# Side-chain swaps in a minibinder against a DUF3486 family protein

The surface the binder covers is a largely helical face near the C-terminal end of a DUF3486 family protein from Pseudomonadota. Methionines and other aliphatic residues form its middle, and charged side chains line its edges. The binder is a 71-residue minibinder that lays two helices across this face. All structures and outcomes described here are computed, and none has been measured in an experiment.

Target sequence: MTDAIQQIVDNAPQTQQPEKAKPTPIGRLAFAEVDKALSECEKTIKTHSDTVKSKLAVNAAIPGNVLRELSRANAQKAKLVMRRIGLLMESGDQAALDMIDKLVKLKIAK

Starting binder sequence: MSIRELFNLFIEVLDLADDNPDKEKKAFEIRDDMLEGIREVYGSGDKEKFERFMEDIKERLEDLKREIRRQ

In silico complex, binder last:
Amino acid sequence: MTDAIQQIVDNAPQTQQPEKAKPTPIGRLAFAEVDKALSECEKTIKTHSDTVKSKLAVNAAIPGNVLRELSRANAQKAKLVMRRIGLLMESGDQAALDMIDKLVKLKIAK
Amino acid sequence: MSIRELFNLFIEVLDLADDNPDKEKKAFEIRDDMLEGIREVYGSGDKEKFERFMEDIKERLEDLKREIRRQ
Repeated sequence: MTDAIQQIVDNAPQTQQPEKAKPTPIGRLAFAEVDKALSECEKTIKTHSDTVKSKLAVNAAIPGNVLRELSRANAQKAKLVMRRIGLLMESGDQAALDMIDKLVKLKIAK
Repeated sequence: MSIRELFNLFIEVLDLADDNPDKEKKAFEIRDDMLEGIREVYGSGDKEKFERFMEDIKERLEDLKREIRRQ
């Protein structure tokens, strides 16, 4: 997780984004759905993070909607990661402990 | 309670926090403790200690959930 980008997101004005569709709750997603959602979430994070970096490079203001979208995507990623770990633990898959160890050592979850 | 139910409780609490950075920060603190404790206590093989640990995390998540709903 990029701490500098997260600090910018944490200091941004907070607004609730309208929900466009009725998504399946993350707690009910299967493995494949979680992986797909994580991939899409990572693309969103990259897109908005690149915009933030571009604006910072030219000392321009970062649009508030970009910061809101980034904040929502980071929270979504955190939920999806926890869902994936929970599924792996339930199935007894050693990968759960490997993911937990990585997150604890890197403190990425903030 | 099962490990699955505990992870789902965290997801529910983070949903309820809904862009409130103070509550999100508290949820992430509990999640960090949850993950670190799973790494340390689950691997130890002490099932009673692990169950007490899981109940502690559950209580903390439910307390935060109530805190969010009071707002």

In the starting model, the binder's first helix sets F7, F10 and I11 along the target's K79 to G86 stretch. Its second helix brings L35, I38 and Y42 against the region of target M89, L97 and I100. Salt bridges join binder R4, D15 and R39 to target E90, K79 and D101, respectively. Each trial swaps one or two binder residues and is compared with the reference, meaning the best design up to that point.

## 1. R39F

R39F underperforms the starting design by a wide margin in silico. Binder R39, in the second helix, lies against target D101 and V104 and forms a salt bridge with D101. The variant cannot be placed reliably on the target, so its contacts are unknown. Phenylalanine has no charge to offer the aspartate, which is a plausible cause.

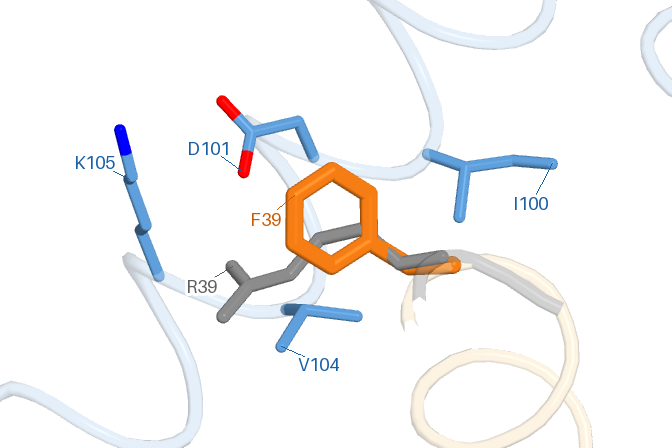
R39F near target I100, D101, V104 and K105, with the old side chain in gray, the new one in orange and target residues in blue. These views use one predicted model apiece and draw its polar contacts as dashes; the text goes by what most predictions agree on, which may be fewer bonds.

## 2. E24M and M34W

Together, E24M and M34W rank far worse. Both lie in the second helix. M24 rests on target A75, which the glutamate only grazed, and W34 meets target M82 as the methionine did. Binder L14 also reaches target A78, and binder D19 pairs with target R72. These added contacts do not explain the decline, and neither swap can be singled out.

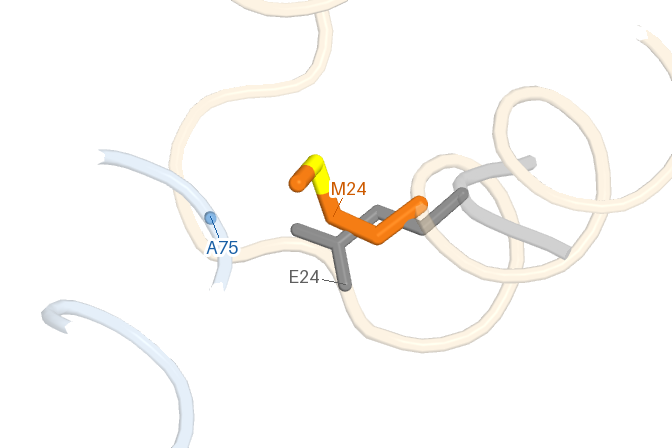
E24M beside target A75.

## 3. D18S and M34R

With D18S and M34R, the binder is much less likely to bind, by the model. Binder D18 is a loop residue without a stable target contact, whereas M34 lies against target M82. No dependable arrangement of the complex emerges. A charged arginine may suit the nonpolar surroundings of M82 poorly, but the loop swap could also contribute.

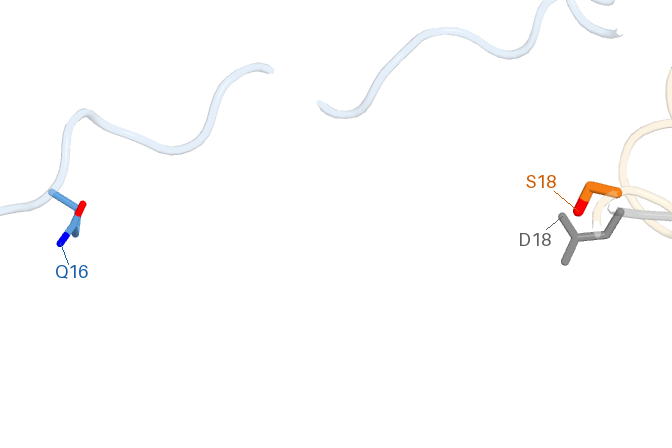
D18S near target Q16.

## 4. F7N and F10W

The combination of F7N and F10W, both in the first helix, is predicted to be neutral. Binder F7 covers target M82, I85 and G86, while the smaller N7 touches only M82 and hydrogen-bonds to its backbone. W10 extends the contact at position 10 from M82 to target A78 and K79. Binder I11 loses target I26 and R83. The larger ring and the hydrogen bond may offset the lost packing, but the starting design remains the reference.

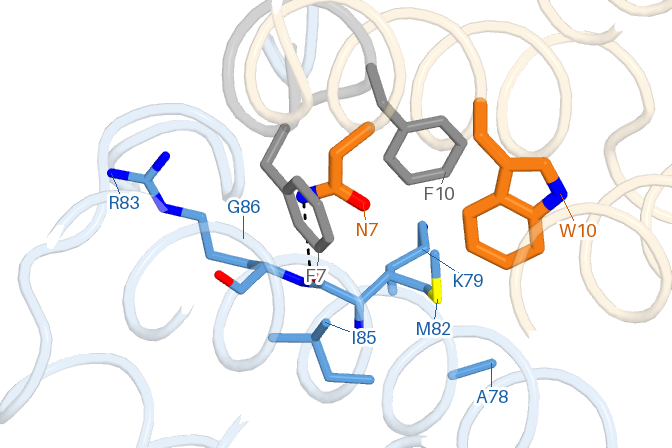
F7N and F10W with target A78, K79, M82, R83, I85 and G86.

## 5. F10Y and M34F

F10Y with M34F outperforms the reference in silico. Both positions keep their contact with target M82, now through an aromatic ring from each helix. Binder I11 joins them on M82, and binder D18 gains a salt bridge to target K79. Aromatic rings interact well with methionine's polarizable sulfur, so a snugger enclosure of M82 is a reasonable inference, although this trial cannot divide the credit. Both swaps are carried forward.

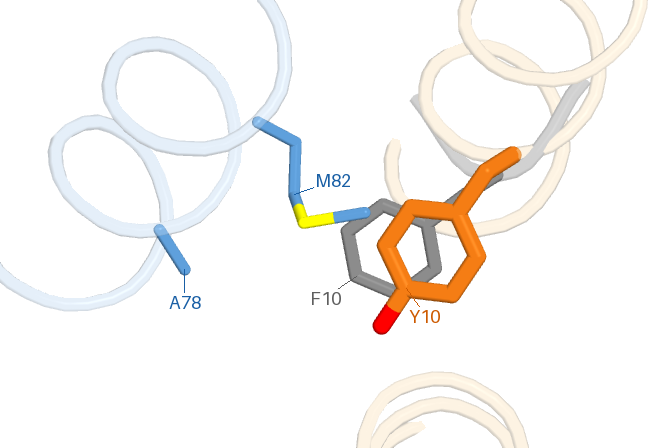
F10Y beside target A78 and M82.

## 6. R4K

R4K ranks about level with the reference. Near the start of the first helix, lysine reproduces the arginine's packing and salt bridge with target E90. The two long, positive side chains appear interchangeable here, and the arginine stays.

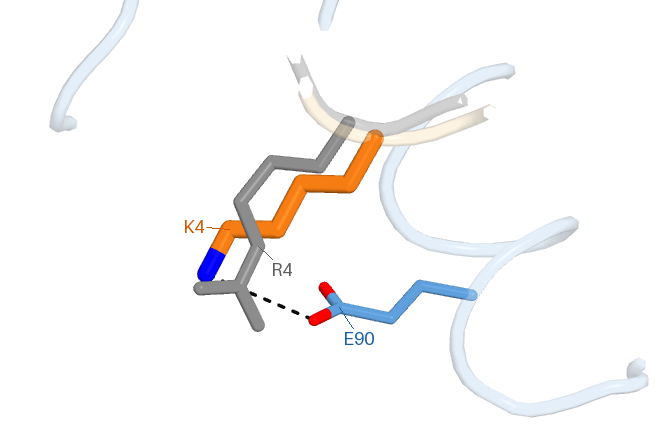
R4K beside target E90.

## 7. R4S

R4S is predicted to be beneficial. Serine gives up the salt bridge but still touches target E90. Farther along the helix, binder N8 now meets target G27 and hydrogen-bonds to its backbone, while binder E36 reaches target V104. A short side chain may let the binder settle more closely than arginine or lysine allows, outweighing an ion pair that water probably weakens. S4 becomes part of the reference.

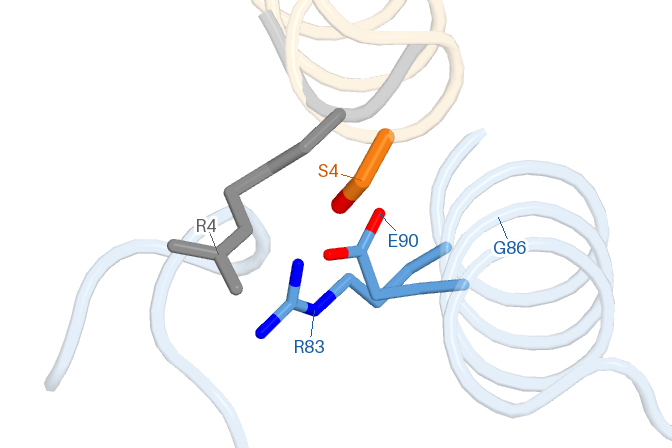
R4S with target R83, G86 and E90.

## 8. F7L

The model rates the F7L variant as less likely to bind. In the reference, binder F7 spans target M82, I85, G86 and M89, but leucine reaches only M82 and I85. Binder S4 gains contact with target G86 and a hydrogen bond to R83, yet binder I11, D18 and F28 lose target M82, K79 and A78, respectively.

Glycine leaves a hollow on a helix that a flat ring can cover, and leucine seems to fill it less well. The tolerated N7 of trial 4 also lost this coverage, but it had a backbone hydrogen bond and W10 alongside it.

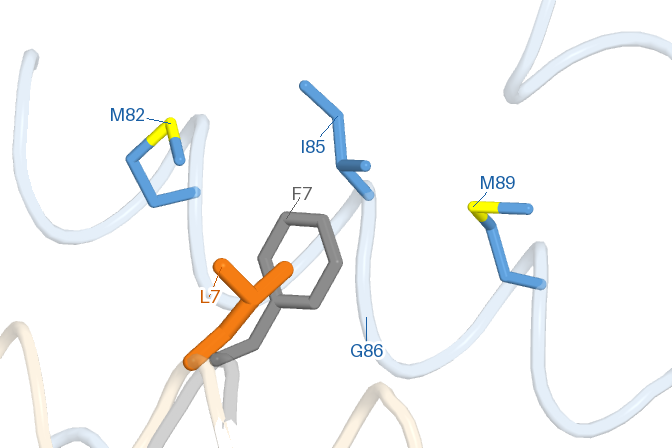
F7L against target M82, I85, G86 and M89.

## 9. Y10F and R39F

Pairing Y10F with R39F is predicted to be strongly deleterious. In the reference, binder Y10 lies on target M82, and R39 touches target I100 and V104 while pairing with D101. The variant has no trustworthy bound position. R39F alone had a similar effect in trial 1, so this result says little about the tyrosine.

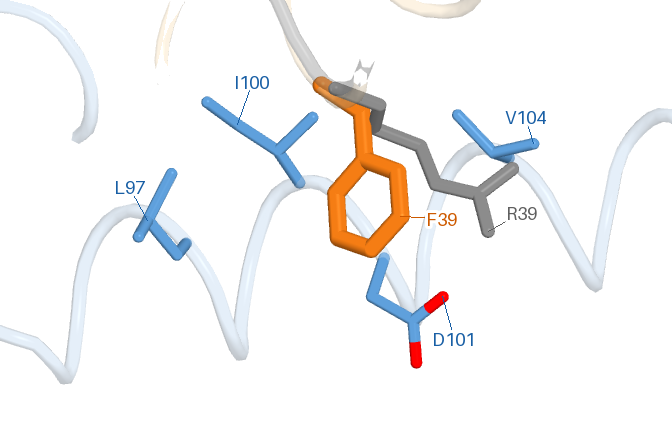
R39F near target L97, I100, D101 and V104.

## 10. L14M and R39F

The variant carrying L14M and R39F ranks worse. M14, in the first helix, keeps the leucine's contact with target K79. F39 lies against target D101 without a salt bridge and lacks the arginine's contacts with I100 and V104. Binder F28 also leaves target A78. The changes at position 39 offer the clearer explanation, though a cost from the methionine cannot be excluded.

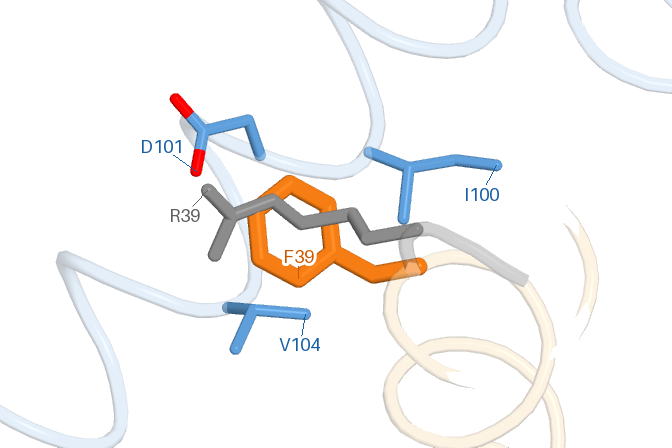
R39F with target I100, D101 and V104.

## 11. I38Y

In silico, I38Y underperforms severely. Binder I38, in the second helix, fits against target M89 and I100, and with tyrosine the model finds no convincing placement for the binder. The longer ring and its polar hydroxyl may be too much for a nonpolar space that suits a compact, branched residue.

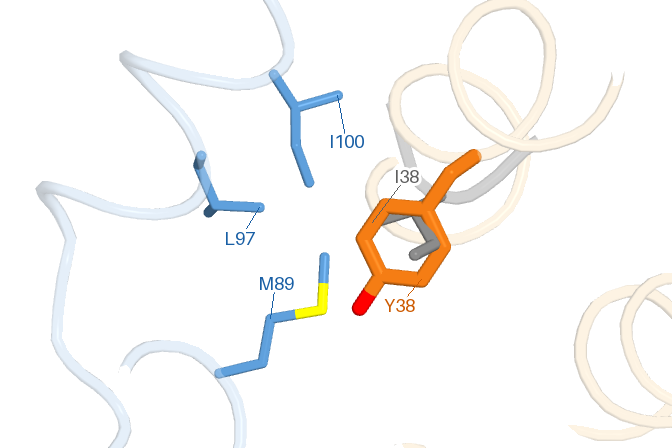
I38Y near target M89, L97 and I100.

## 12. D32S

D32S leaves the ranking essentially unchanged. Binder D32, in the second helix, packs and forms a salt bridge with target K107, which serine only brushes. Binder F7 also loses target M89. This ion pair near the target's C-terminus appears to contribute little, and the swap is not retained.

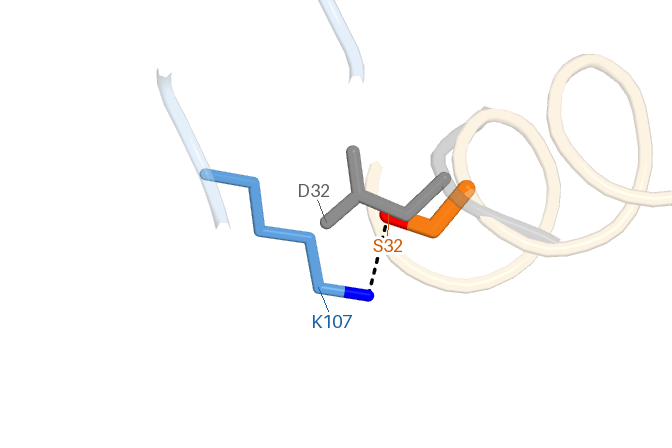
D32S beside target K107.

## 13. I30A

I30A makes the design more likely to bind, by the model. Neither residue at this second-helix position holds a steady contact with the target. Elsewhere, binder I3 gains contact with target E90, and the backbone of S4 hydrogen-bonds to the same glutamate. Binder I11, I38 and R39 lose target I26, I100 and V104, respectively.

These mixed changes do not clearly explain the gain. Alanine favors helix formation and may alter how the binder's helices fit together, so an indirect effect is plausible. A30 enters the reference.

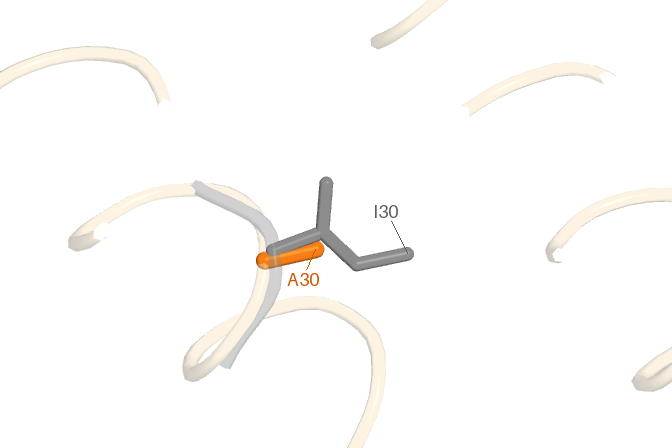
I30A, with no target residue close enough to be drawn.

## 14. R39F

On the updated reference, R39F is predicted to be deleterious. Binder R39 touches target I100 and forms its salt bridge with D101, whereas F39 spreads over L97, I100 and D101. Since this swap is made alone, the comparison suggests that wider nonpolar contact does not compensate for leaving the aspartate without its partner.

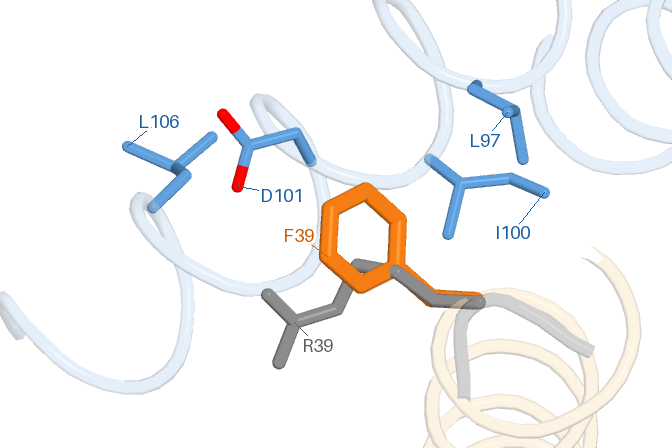
R39F with target L97, I100, D101 and L106.

## 15. I11V and R39F

I11V combined with R39F underperforms in silico. Binder I11 contacts target K79, M82 and R83, while the shorter valine keeps K79, picks up I26 and loses the others. F39 touches target I100 and D101 with no salt bridge, and the backbone hydrogen bond from binder S4 to target E90 disappears. R39F alone already lowers the ranking, so the valine's share is uncertain.

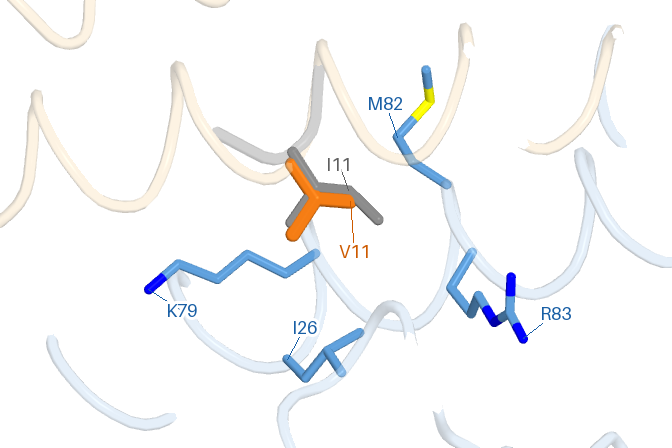
I11V with target I26, K79, M82 and R83.

## 16. Y10F

On its own, Y10F ranks far worse. The ring still rests on target M82, but binder I3 loses target E90 and binder L14 loses target A78. The swap removes only a hydroxyl, which has no evident hydrogen bond to the target, so the contacts do not account for the size of the drop. The hydroxyl may help position the first helix. The result supports a role for Y10 in the gain of trial 5, while the separate value of F34 remains unknown.

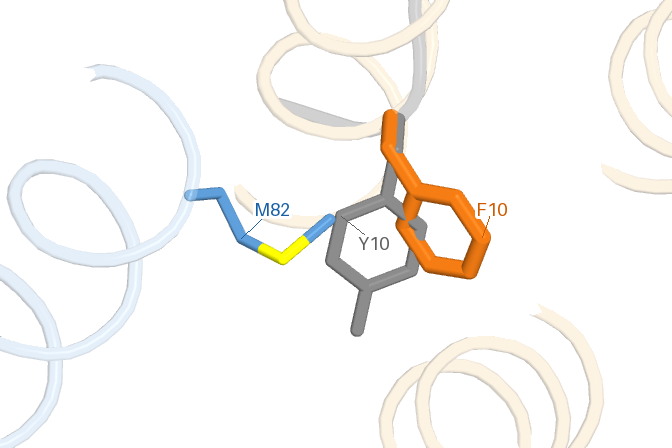
Y10F beside target M82.

## 17. E40R

The charge reversal E40R is neutral in the prediction. Neither glutamate nor arginine makes lasting contact with the target from this second-helix position, even though it neighbors binder R39. Its charge seems to matter little, and the reference keeps E40.

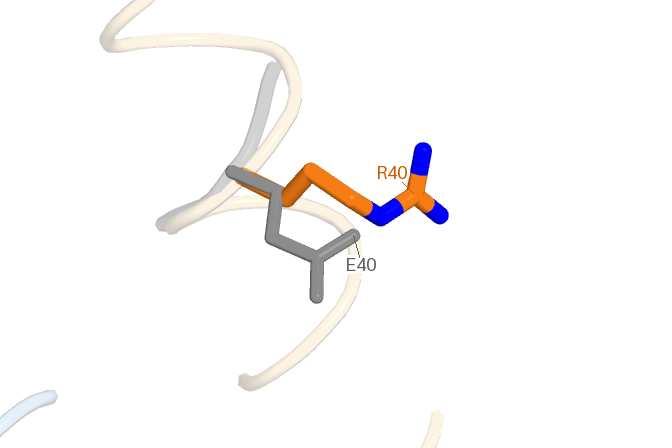
E40R, with no target residue near enough to appear.

## 18. L14M and R39F

On this reference, L14M and R39F make binding much less likely, by the model. M14 touches target A78 and K79 just as leucine does, and F39 meets target I100 and D101 without the salt bridge. Binder I38 regains target I100, while binder I11 loses target M82. The decline is larger than for R39F alone in trial 14, suggesting that the more flexible methionine adds a cost in this setting.

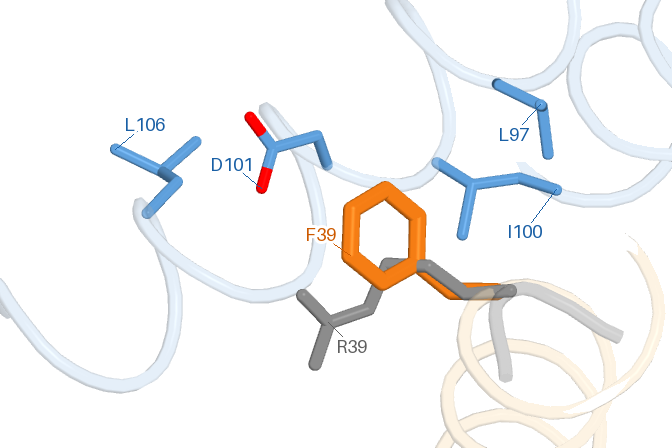
R39F among target L97, I100, D101 and L106.

## The final design and what the target favors

The best design is the one from trial 13, carrying R4S, F10Y, I30A and M34F. It ranks far better than the start, and its interface is predicted with confidence.

Final binder sequence: MSISELFNLYIEVLDLADDNPDKEKKAFEARDDFLEGIREVYGSGDKEKFERFMEDIKERLEDLKREIRRQ

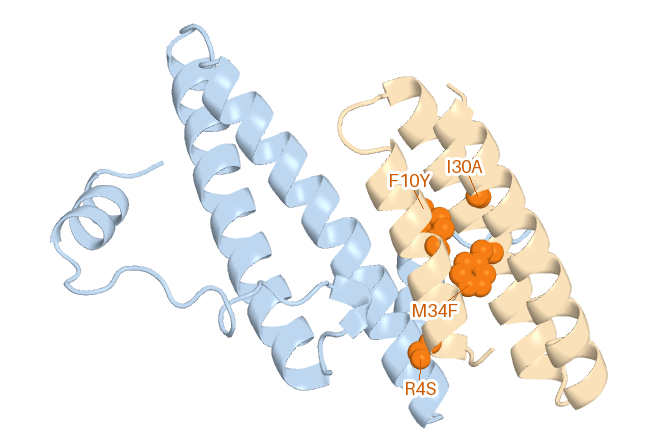
The whole final complex, with the target in pale blue, the binder in pale orange and the side chains that differ from the start as orange spheres.

The predictions favor a largely nonpolar enclosure of target M82, formed by binder F7, Y10, I11, R31, F34 and L35. Position 10 prefers tyrosine to phenylalanine, and position 7 prefers phenylalanine, which also covers target I85, G86 and M89, to leucine. Phenylalanine fits at position 34, whereas tryptophan and arginine appear only in pairs that rank much worse. Beside this core, binder I38 and Y42 cover target M89, and position 38 is better served by compact isoleucine than by tyrosine.

Among the charged contacts, the predictions most clearly favor keeping binder R39 opposite target D101, since every variant with phenylalanine there ranks worse. Binder D15 and D18 pair with target K79, next to L14, although the value of these bridges is not tested in isolation. The bridge to target K107 appears dispensable.

Near target E90, the model favors a small serine at position 4 over a long, positive side chain. In the final complex S4 hydrogen-bonds to E90, while binder N8 does so to target R83 and the backbone of G27. Away from the interface, the predictions prefer alanine to isoleucine at position 30 and accept either charge at position 40.